# Reading a Binder Interface on a DUF985 Domain-Containing Protein

The target is a DUF985 domain-containing protein from Opitutae.

Target sequence: MLWEQEVESSNLSVPTIFSSVTAEEVRDKLGLEPHPEGGWFRRTYQSEECLHLERGTRFAGTSIYYLLSGEENSVLHCLKSDEIFYYHLGCGLTLHLFDEVGYAKKSLGPDLFNGEEQQIIIEAGTTFAAEPSSRSSWCLISCSVCPGFEFEDFDWGDTHNLIMRFPEHEGLLDRLSKEPHHENS

Starting binder, the first template: MEEAIEAIRYLLRAMGPRVPKSAPKEEKIKFIKFVAKMLEKKGLKVTPEEVYKILKENFGLTLN

Computed backbone of the complex, before any changes:
Amino acid sequence: MLWEQEVESSNLSVPTIFSSVTAEEVRDKLGLEPHPEGGWFRRTYQSEECLHLERGTRFAGTSIYYLLSGEENSVLHCLKSDEIFYYHLGCGLTLHLFDEVGYAKKSLGPDLFNGEEQQIIIEAGTTFAAEPSSRSSWCLISCSVCPGFEFEDFDWGDTHNLIMRFPEHEGLLDRLSKEPHHENS
Amino acid sequence: MEEAIEAIRYLLRAMGPRVPKSAPKEEKIKFIKFVAKMLEKKGLKVTPEEVYKILKENFGLTLN
């Protein structure tokens, strides 16, 4: 177990191994497809069992790979199903969650002993957004949705309502409601 | 029309990797109808045909 650790640089074996890997190599290896507004993804799992819910029939679960470069982000939205984010490679991902209790910021990443989690559950009805923790890097994750994702499970992030409820977060909410900004140029 | 384009851009960013660029035509049509429904919720008067035109011309999504 201590092979690569026996090296004096013990804590860097995993990051060092993957620090030279490019986002392009990752997306090619995993067969990811480009998204028109940024990011790369592929659905990897769709259950054969279905659930018959009041809102319609759903697969019991669905999962995707999701690759973001540092300037790409998810904007505020919510789902009618639970979503679980799983960290895999690269920099971390910062999640911004708003619910009836308040705002929570969570870090998805490899550093278990420095405030990062490798699995984060977003309960149905939570309004959230996500962004890579480093603008100069990339992040590979998986997202699972249970019951499985259908478009009808998506709803708009109500930014106006959130600003009224959390005025101290107006700047953050404005940023999370916009595409990544372009510099003056 | 610009308001609809920006609303669709937001939708694409919010949905992330769930937009079916490579999906079967049936799934793309389902997505187009869903987008039209979401824009109607925002008070935007856009038909599914107009949504498809926007997706094709501004975001590269085609039915083929």

Every structure and every effect on binding below is computed, not measured: each verdict reflects how favorably a structure prediction model judged the interface.

## The loop after helix 1, and the near face of helix 2

**Problem 1.** Pro17 and Arg18 sit in the binder's loop after helix 1. Would the binder bind better or worse after P17H and R18G together?

**Solution.** Neither; predicted binding is similar, and the template stays. Pro17 rests against the target's Phe41, Ile64 and Tyr66, while Arg18 forms a salt bridge with its Glu83 and touches Phe149. His17 shifts to Ile64, Cys143, Val145 and Phe149 and hydrogen-bonds to Glu83; Gly18 makes almost no contact. Perhaps His17's polar link to Glu83 offsets the lost salt bridge.

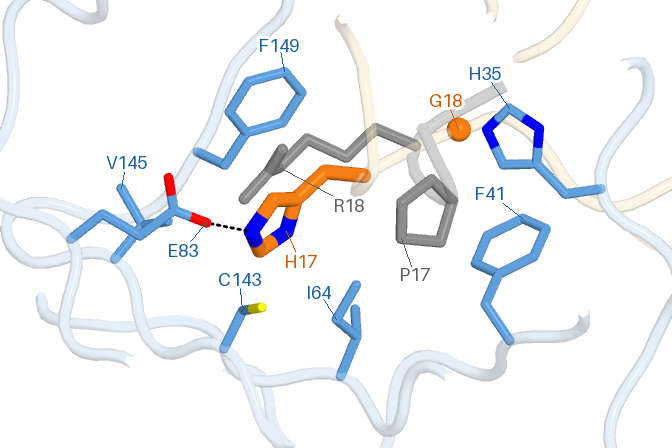
P17H and R18G, old side chains gray and new ones orange, near the target's Phe41, Ile64, Glu83 and Phe149 in blue. Dashes in these pictures mark polar contacts in a single prediction; some don't hold up in repeat predictions, and the text doesn't count them.

**Problem 2.** Gly16 opens the same loop, and Phe34 lies on helix 2. Could G16F with F34M boost the avidity of the binder for the target?

**Solution.** No, the pair is predicted to weaken binding, so neither mutation is kept. In the template, Gly16's backbone hydrogen-bonds to the target's His35, and Phe34 sits against Phe151 and Phe154. The model places neither new side chain with confidence, so the contacts cannot explain the loss. One inference is that a bulky ring fits poorly where glycine has no side chain.

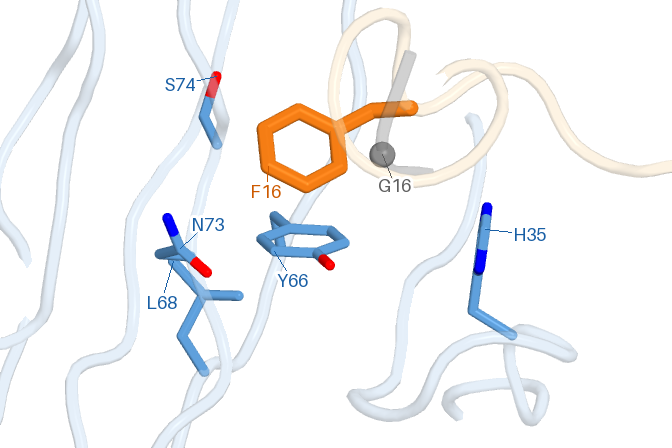
G16F near the target's His35, Tyr66 and Leu68.

**Problem 3.** How does pairing R18D, in the loop, with F31I, on helix 2, alter the way the binder recognises the target?

**Solution.** Recognition is predicted to be unchanged, and the template stands. Arg18 pairs with the target's Glu83; Asp18 pairs with Arg43 instead, and both touch Phe149. Ile31 keeps Phe31's contact with Phe151. The likely reason is that acid and base are both within reach of position 18, so reversing the charge finds a new partner.

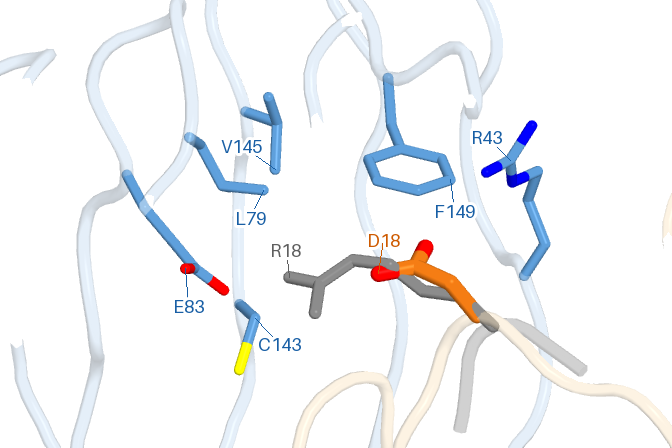
R18D near the target's Arg43, Glu83 and Phe149.

**Problem 4.** Ser22 sits further along the loop. For the S22R variant, indicate the direction of any change in binding to the target.

**Solution.** No directional change is predicted, and Ser22 remains in the template. Serine hydrogen-bonds to the target's Glu33; arginine makes a salt bridge with the same residue. Both side chains suit an acidic partner, which may be why the swap is neutral.

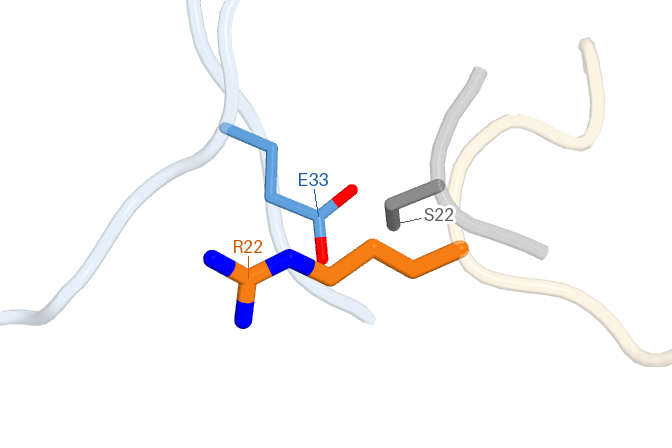
S22R near the target's Glu33.

**Problem 5.** Residue 27 is on helix 2. Would the binder bind better or worse after E27Y?

**Solution.** Better, by prediction, and Tyr27 enters the template. Glu27 makes only marginal contact with the target's Phe151, whereas Tyr27 lies firmly against it. The mutation is tested alone, so the predicted gain belongs to it. Presumably an aromatic side chain suits Phe151 better than a charged one.

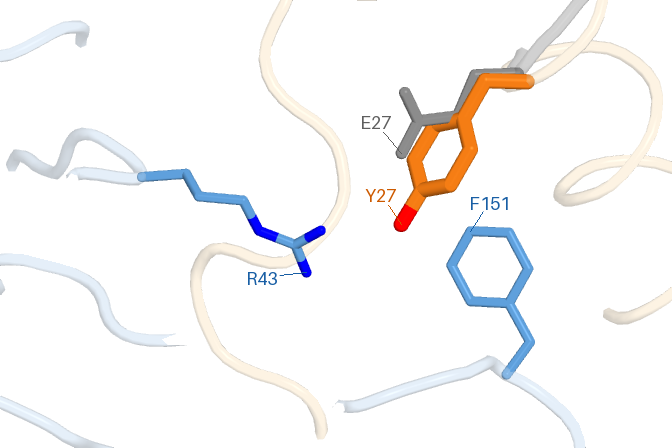
E27Y near the target's Arg43 and Phe151.

## Helix 1, the loop, and the end of helix 2

**Problem 6.** Tyr10 is on helix 1 and Lys30 on helix 2. Could Y10F with K30P boost the avidity of the binder for the target?

**Solution.** No, binding is predicted to stay level, and the template is unchanged. Tyr10 touches the target's Val75, Trp156 and Ser177 and hydrogen-bonds to the backbone of Leu76. Phe10 keeps Val75 and adds Lys178 and Glu179, but loses the other two contacts and that hydrogen bond. Lys30's salt bridge with Glu150 disappears, and Pro30 only grazes Phe151. Binder Arg13 also loses contacts. These changes suggest a loss, so they do not explain the level result.

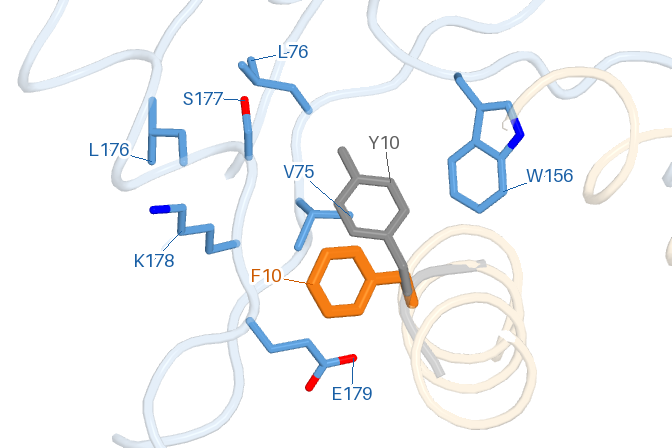
Y10F near the target's Val75, Leu76, Trp156 and Ser177.

**Problem 7.** How does changing two loop residues at once, R18Y and K21V, alter the way the binder recognises the target?

**Solution.** Recognition improves, according to the model, and both mutations join the template. Tyr18 replaces Arg18's salt bridge to the target's Glu83 with a hydrogen bond, keeps Phe149 and gains Val145. Lys21 scarcely meets Glu33; Val21 settles against Phe41. The added nonpolar contact is a plausible cause, but the pair cannot be separated.

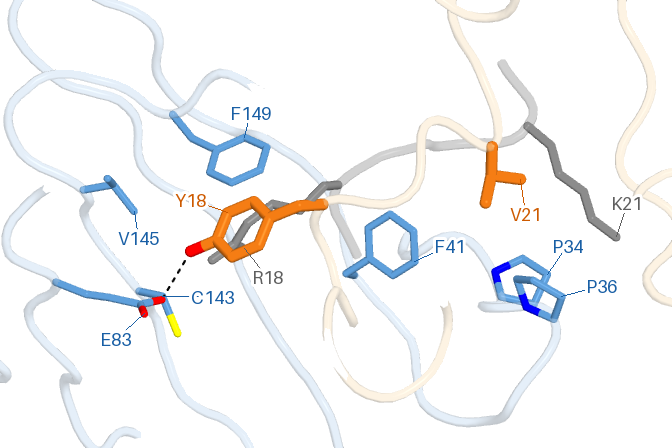
R18Y and K21V near the target's Phe41, Glu83, Val145 and Phe149.

**Problem 8.** For the variant carrying three loop mutations, G16P, P17W and V19L, indicate the direction of any change in binding to the target.

**Solution.** Downward: binding is predicted to deteriorate, and all three are dropped. Pro16 loses Gly16's backbone hydrogen bond to the target's His35 and touches Tyr66. Trp17 leaves Phe41 and Tyr66 for Val145 and Phe149, keeping Ile64. Leu19 trades His35 for Phe151. Meanwhile, binder Tyr18 loses Glu83, Val145 and Phe149. Bulky Trp17 may be crowding Tyr18 out, though no single mutation can be blamed.

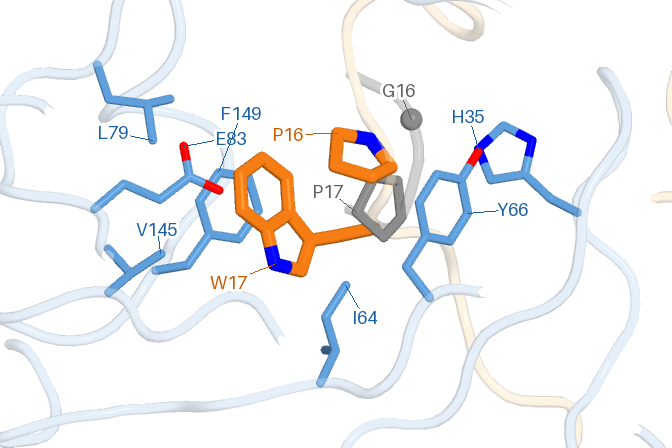
G16P and P17W near the target's His35, Ile64, Tyr66, Val145 and Phe149.

**Problem 9.** Lys42 lies toward the end of helix 2. Would the binder bind better or worse after K42Q?

**Solution.** Neither; predicted binding is similar, and Lys42 stays. Lysine touches the target's Trp156 and pairs with Glu179. Glutamine keeps the tryptophan contact but loses the salt bridge. That charge pair therefore seems to contribute little here.

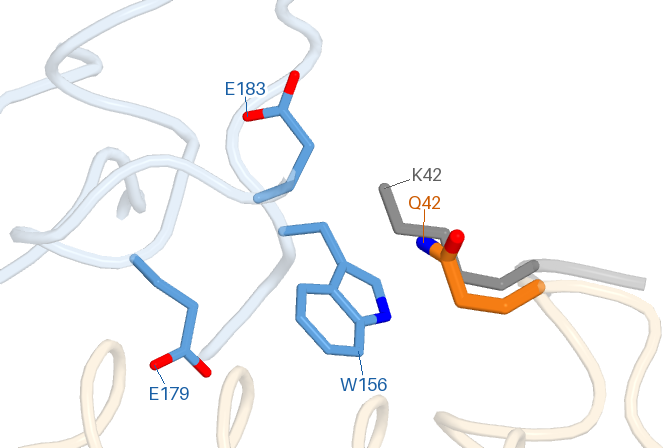
K42Q near the target's Trp156, Glu179 and Glu183.

**Problem 10.** Could Y10W on helix 1, P17A in the first loop and L44F in the loop after helix 2 together boost the avidity of the binder for the target?

**Solution.** No, the trio is predicted to bind less well, and the template is kept. Trp10 holds on to the target's Val75 and Lys178 and gains Pro180, but loses Trp156 and Ser177. Ala17 makes only slight contact where Pro17 met Phe41, Ile64 and Tyr66. Phe44 reaches His182, which Leu44 does not. Binder Tyr18 also loses its hydrogen bond to Glu83. Alanine's small size may leave the nonpolar patch undercovered, but the three effects are entangled.

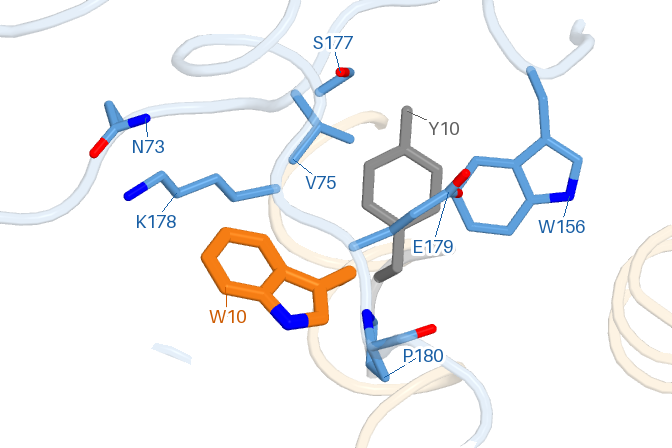
Y10W near the target's Val75, Trp156, Ser177, Lys178 and Pro180.

## Helix 1's polar contacts, the loop, and the C-terminal tail

**Problem 11.** How does combining A14R, on helix 1, with V19I and A23G, in the loop, alter the way the binder recognises the target?

**Solution.** Recognition improves in the prediction, and all three mutations enter the template. Ala14 touches the target's Val75, His77 and Phe154. Arg14 keeps Val75 and Phe154, adds Leu76 and Ser177, forms a salt bridge with Glu179, and hydrogen-bonds to Thr159 and to the backbones of Leu76 and Trp156. Ile19 keeps His35 and adds Pro36. Residue 23 has no steady contact either way. Arg14's new polar contacts are a reasonable explanation, but this round does not isolate them.

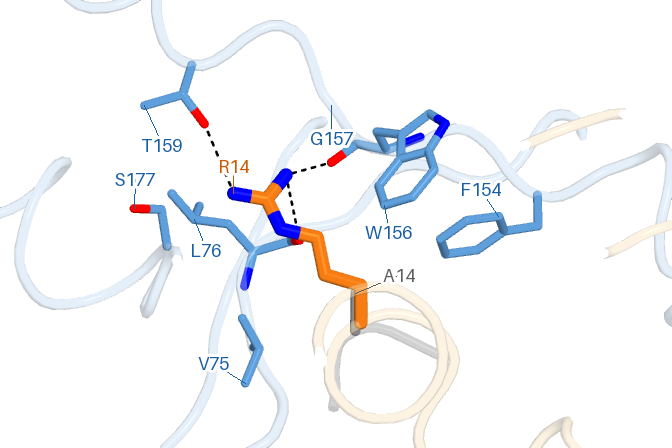
A14R near the target's Leu76, Phe154, Trp156, Thr159 and Ser177.

**Problem 12.** For the I19N variant, a single loop mutation, indicate the direction of any change in binding to the target.

**Solution.** Sharply downward: binding is predicted to deteriorate by a wide margin, and Ile19 stays. Isoleucine rests on the target's His35 and Pro36. Asparagine has no confidently modelled position, so its contacts cannot be compared. Its polarity probably suits this spot poorly.

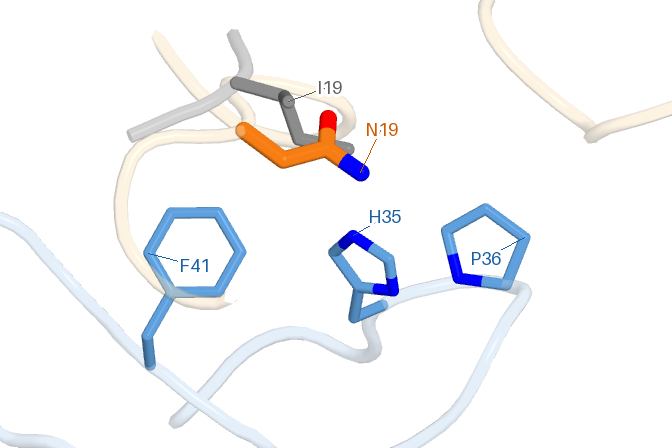
I19N near the target's His35, Pro36 and Phe41.

**Problem 13.** Would the binder bind better or worse after R13E, on helix 1, and K42A, on helix 2?

**Solution.** Much worse, by prediction, and the template is retained. Arg13 forms a salt bridge with the target's Glu37; Glu13 puts a like charge beside it. Ala42 loses Lys42's contact with Trp156. Binder Arg14 also gives up its hydrogen bonds to the backbones of Leu76 and Trp156, gaining one to that of Ser177. Repulsion between the two glutamates is a likely contributor, though K42A may share the blame.

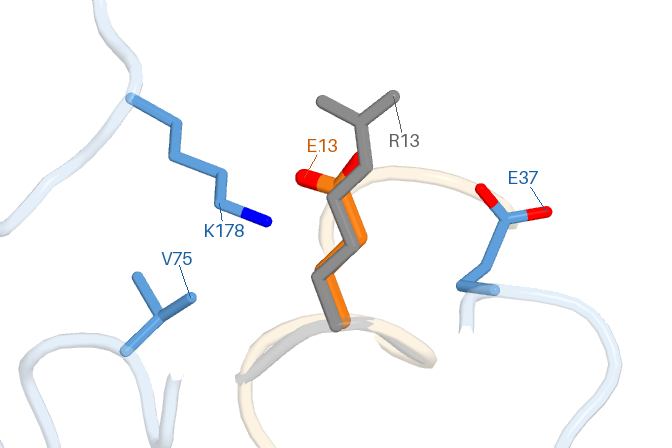
R13E near the target's Glu37, Val75 and Lys178.

**Problem 14.** Could K30R on helix 2, with L61D in the C-terminal tail, boost the avidity of the binder for the target?

**Solution.** No, a large loss of binding is predicted, and neither mutation is kept. Arg30 preserves Lys30's salt bridges with the target's Glu150 and Glu152 and its contact with Phe151. Leu61 touches Pro36, but Asp61 touches nothing steadily. Elsewhere, binder Arg13 loses its salt bridge with Glu37. Losing a nonpolar contact at position 61 may contribute, but the contacts do not account for so large a drop.

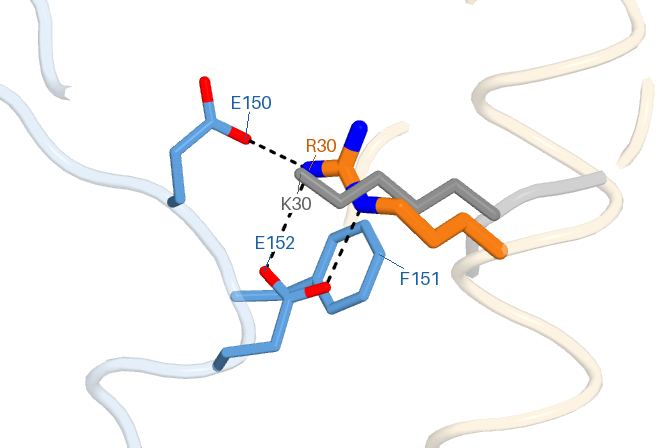
K30R near the target's Glu150, Phe151 and Glu152.

**Problem 15.** How does P20M, in the loop, alter the way the binder recognises the target?

**Solution.** Recognition worsens greatly, the model predicts, and Pro20 stays. Proline and methionine both touch the target's Phe151. Around them, binder Arg14 loses Phe154, and Tyr18 loses Ile64 and Val145, while Tyr10 gains Ser177 and Met15 gains Phe151. This mixed picture does not explain the size of the loss.

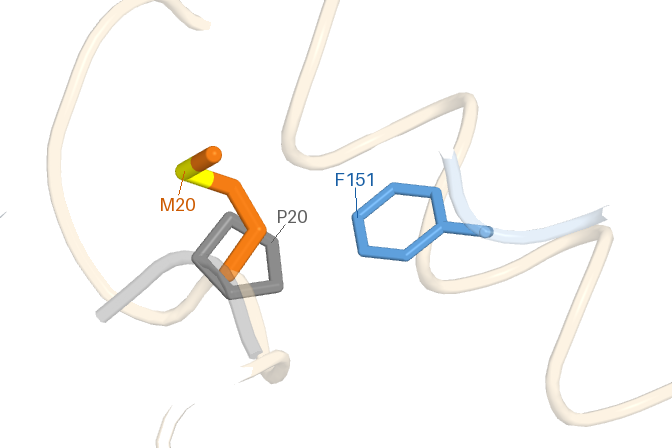
P20M near the target's Phe151.

## Positions 14 and 18 revisited

**Problem 16.** For the R14F variant, on helix 1, indicate the direction of any change in binding to the target.

**Solution.** Downward: binding is predicted to deteriorate severely, and Arg14 remains. Phe14 touches the target's Val75, His77, Phe154 and Trp156, but has none of arginine's hydrogen bonds or its salt bridge with Glu179. Binder Arg13 also loses its salt bridge with Glu37. A large, wholly nonpolar ring may simply suit this partly polar surface poorly.

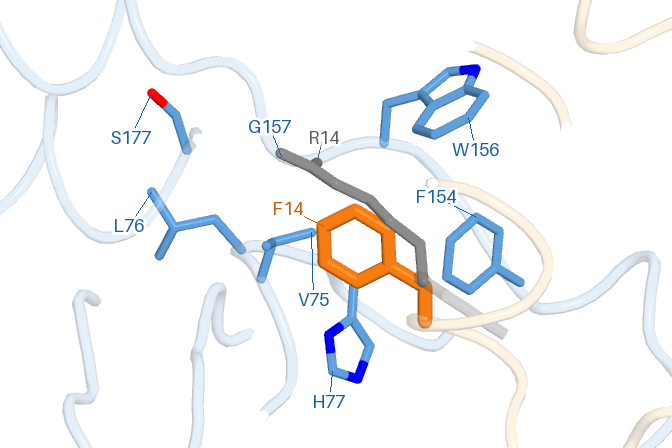
R14F near the target's Val75, His77, Phe154 and Trp156.

**Problem 17.** Would the binder bind better or worse after R14A, on helix 1, with Y18K and V21Q, in the loop?

**Solution.** Neither; predicted binding is similar, and the template stays. Ala14 loses every polar contact of Arg14, keeping the target's Val75 and Phe154 and regaining His77. Lys18 forms a salt bridge with Glu83 and keeps Phe149, but loses Ile64 and Val145. Gln21 holds Glu33 and Phe41, adds Arg42, and hydrogen-bonds to Glu33 and to the backbones of Phe41 and Arg43. Those new polar contacts may compensate for Arg14's.

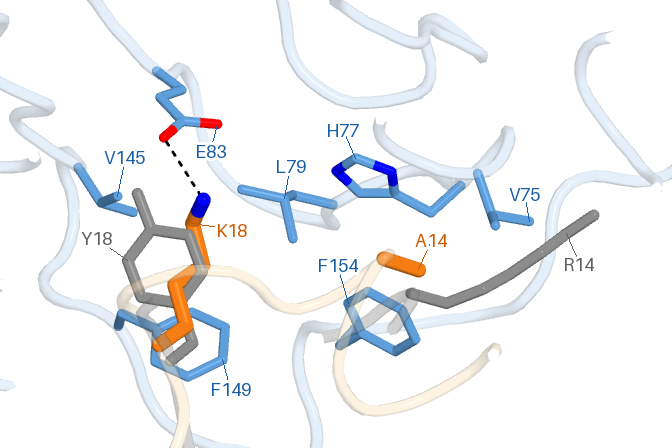
R14A and Y18K near the target's Val75, Glu83, Phe149 and Phe154.

**Problem 18.** Could Y18M, in the loop, with L61R, in the tail, boost the avidity of the binder for the target?

**Solution.** No, binding is predicted to fall by a wide margin, and the template holds. Tyr18 touches the target's Ile64, Val145 and Phe149 and hydrogen-bonds to Glu83; Leu61 touches Pro36. Neither replacement is placed with confidence, so the contacts give no clear account. Methionine does lack tyrosine's hydroxyl, which may matter beside Glu83.

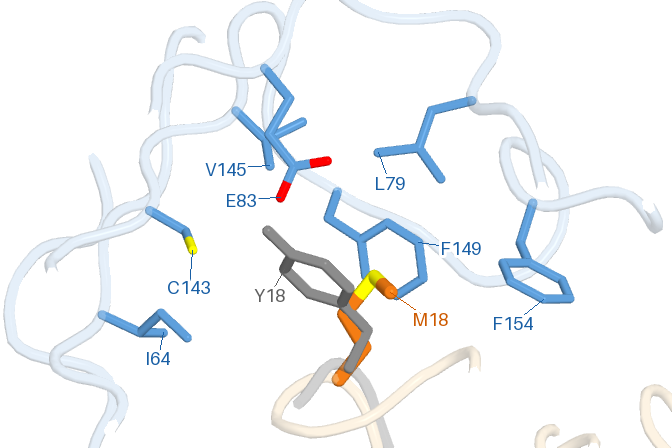
Y18M near the target's Ile64, Glu83, Val145 and Phe149.

## The best design and what this target wants

The best design is the template set in round 11, predicted to bind far better than the start. It carries A14R, R18Y, V19I, K21V, A23G and E27Y.

Final binder sequence: MEEAIEAIRYLLRRMGPYIPVSGPKEYKIKFIKFVAKMLEKKGLKVTPEEVYKILKENFGLTLN

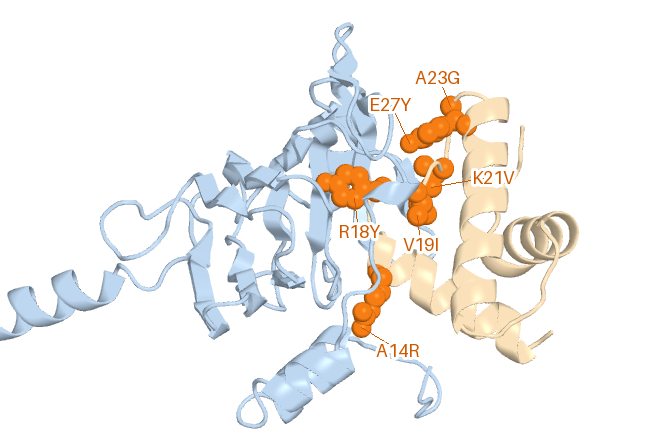
The whole final complex, target pale blue and binder pale orange, with the side chains that differ from the start as orange spheres.

The predictions favor nonpolar and aromatic side chains against the target's Phe151 and Phe154. Tyr27 is the clearest case, since it is predicted to help on its own. Pro20 should stay: methionine alone carries a large predicted cost, for reasons the contacts do not show.

In the loop, position 19 wants a nonpolar side chain, valine or isoleucine, over His35 and Pro36; asparagine should be avoided. Position 18 tolerates several side chains near Glu83 and Phe149, but tyrosine, which offers both a ring and a hydrogen bond, is in the best design. Gly16 and Pro17 are best left alone, although the evidence there comes from combined mutations.

On helix 1, a positive charge at position 13 suits Glu37, and a negative one is a poor bet. Arginine at 14 arrives in a winning trio; phenylalanine there is strongly disfavored, while alanine can be tolerated when other residues change too. At position 61, both charged replacements belong to losing pairs, so leucine facing Pro36 is the safer choice.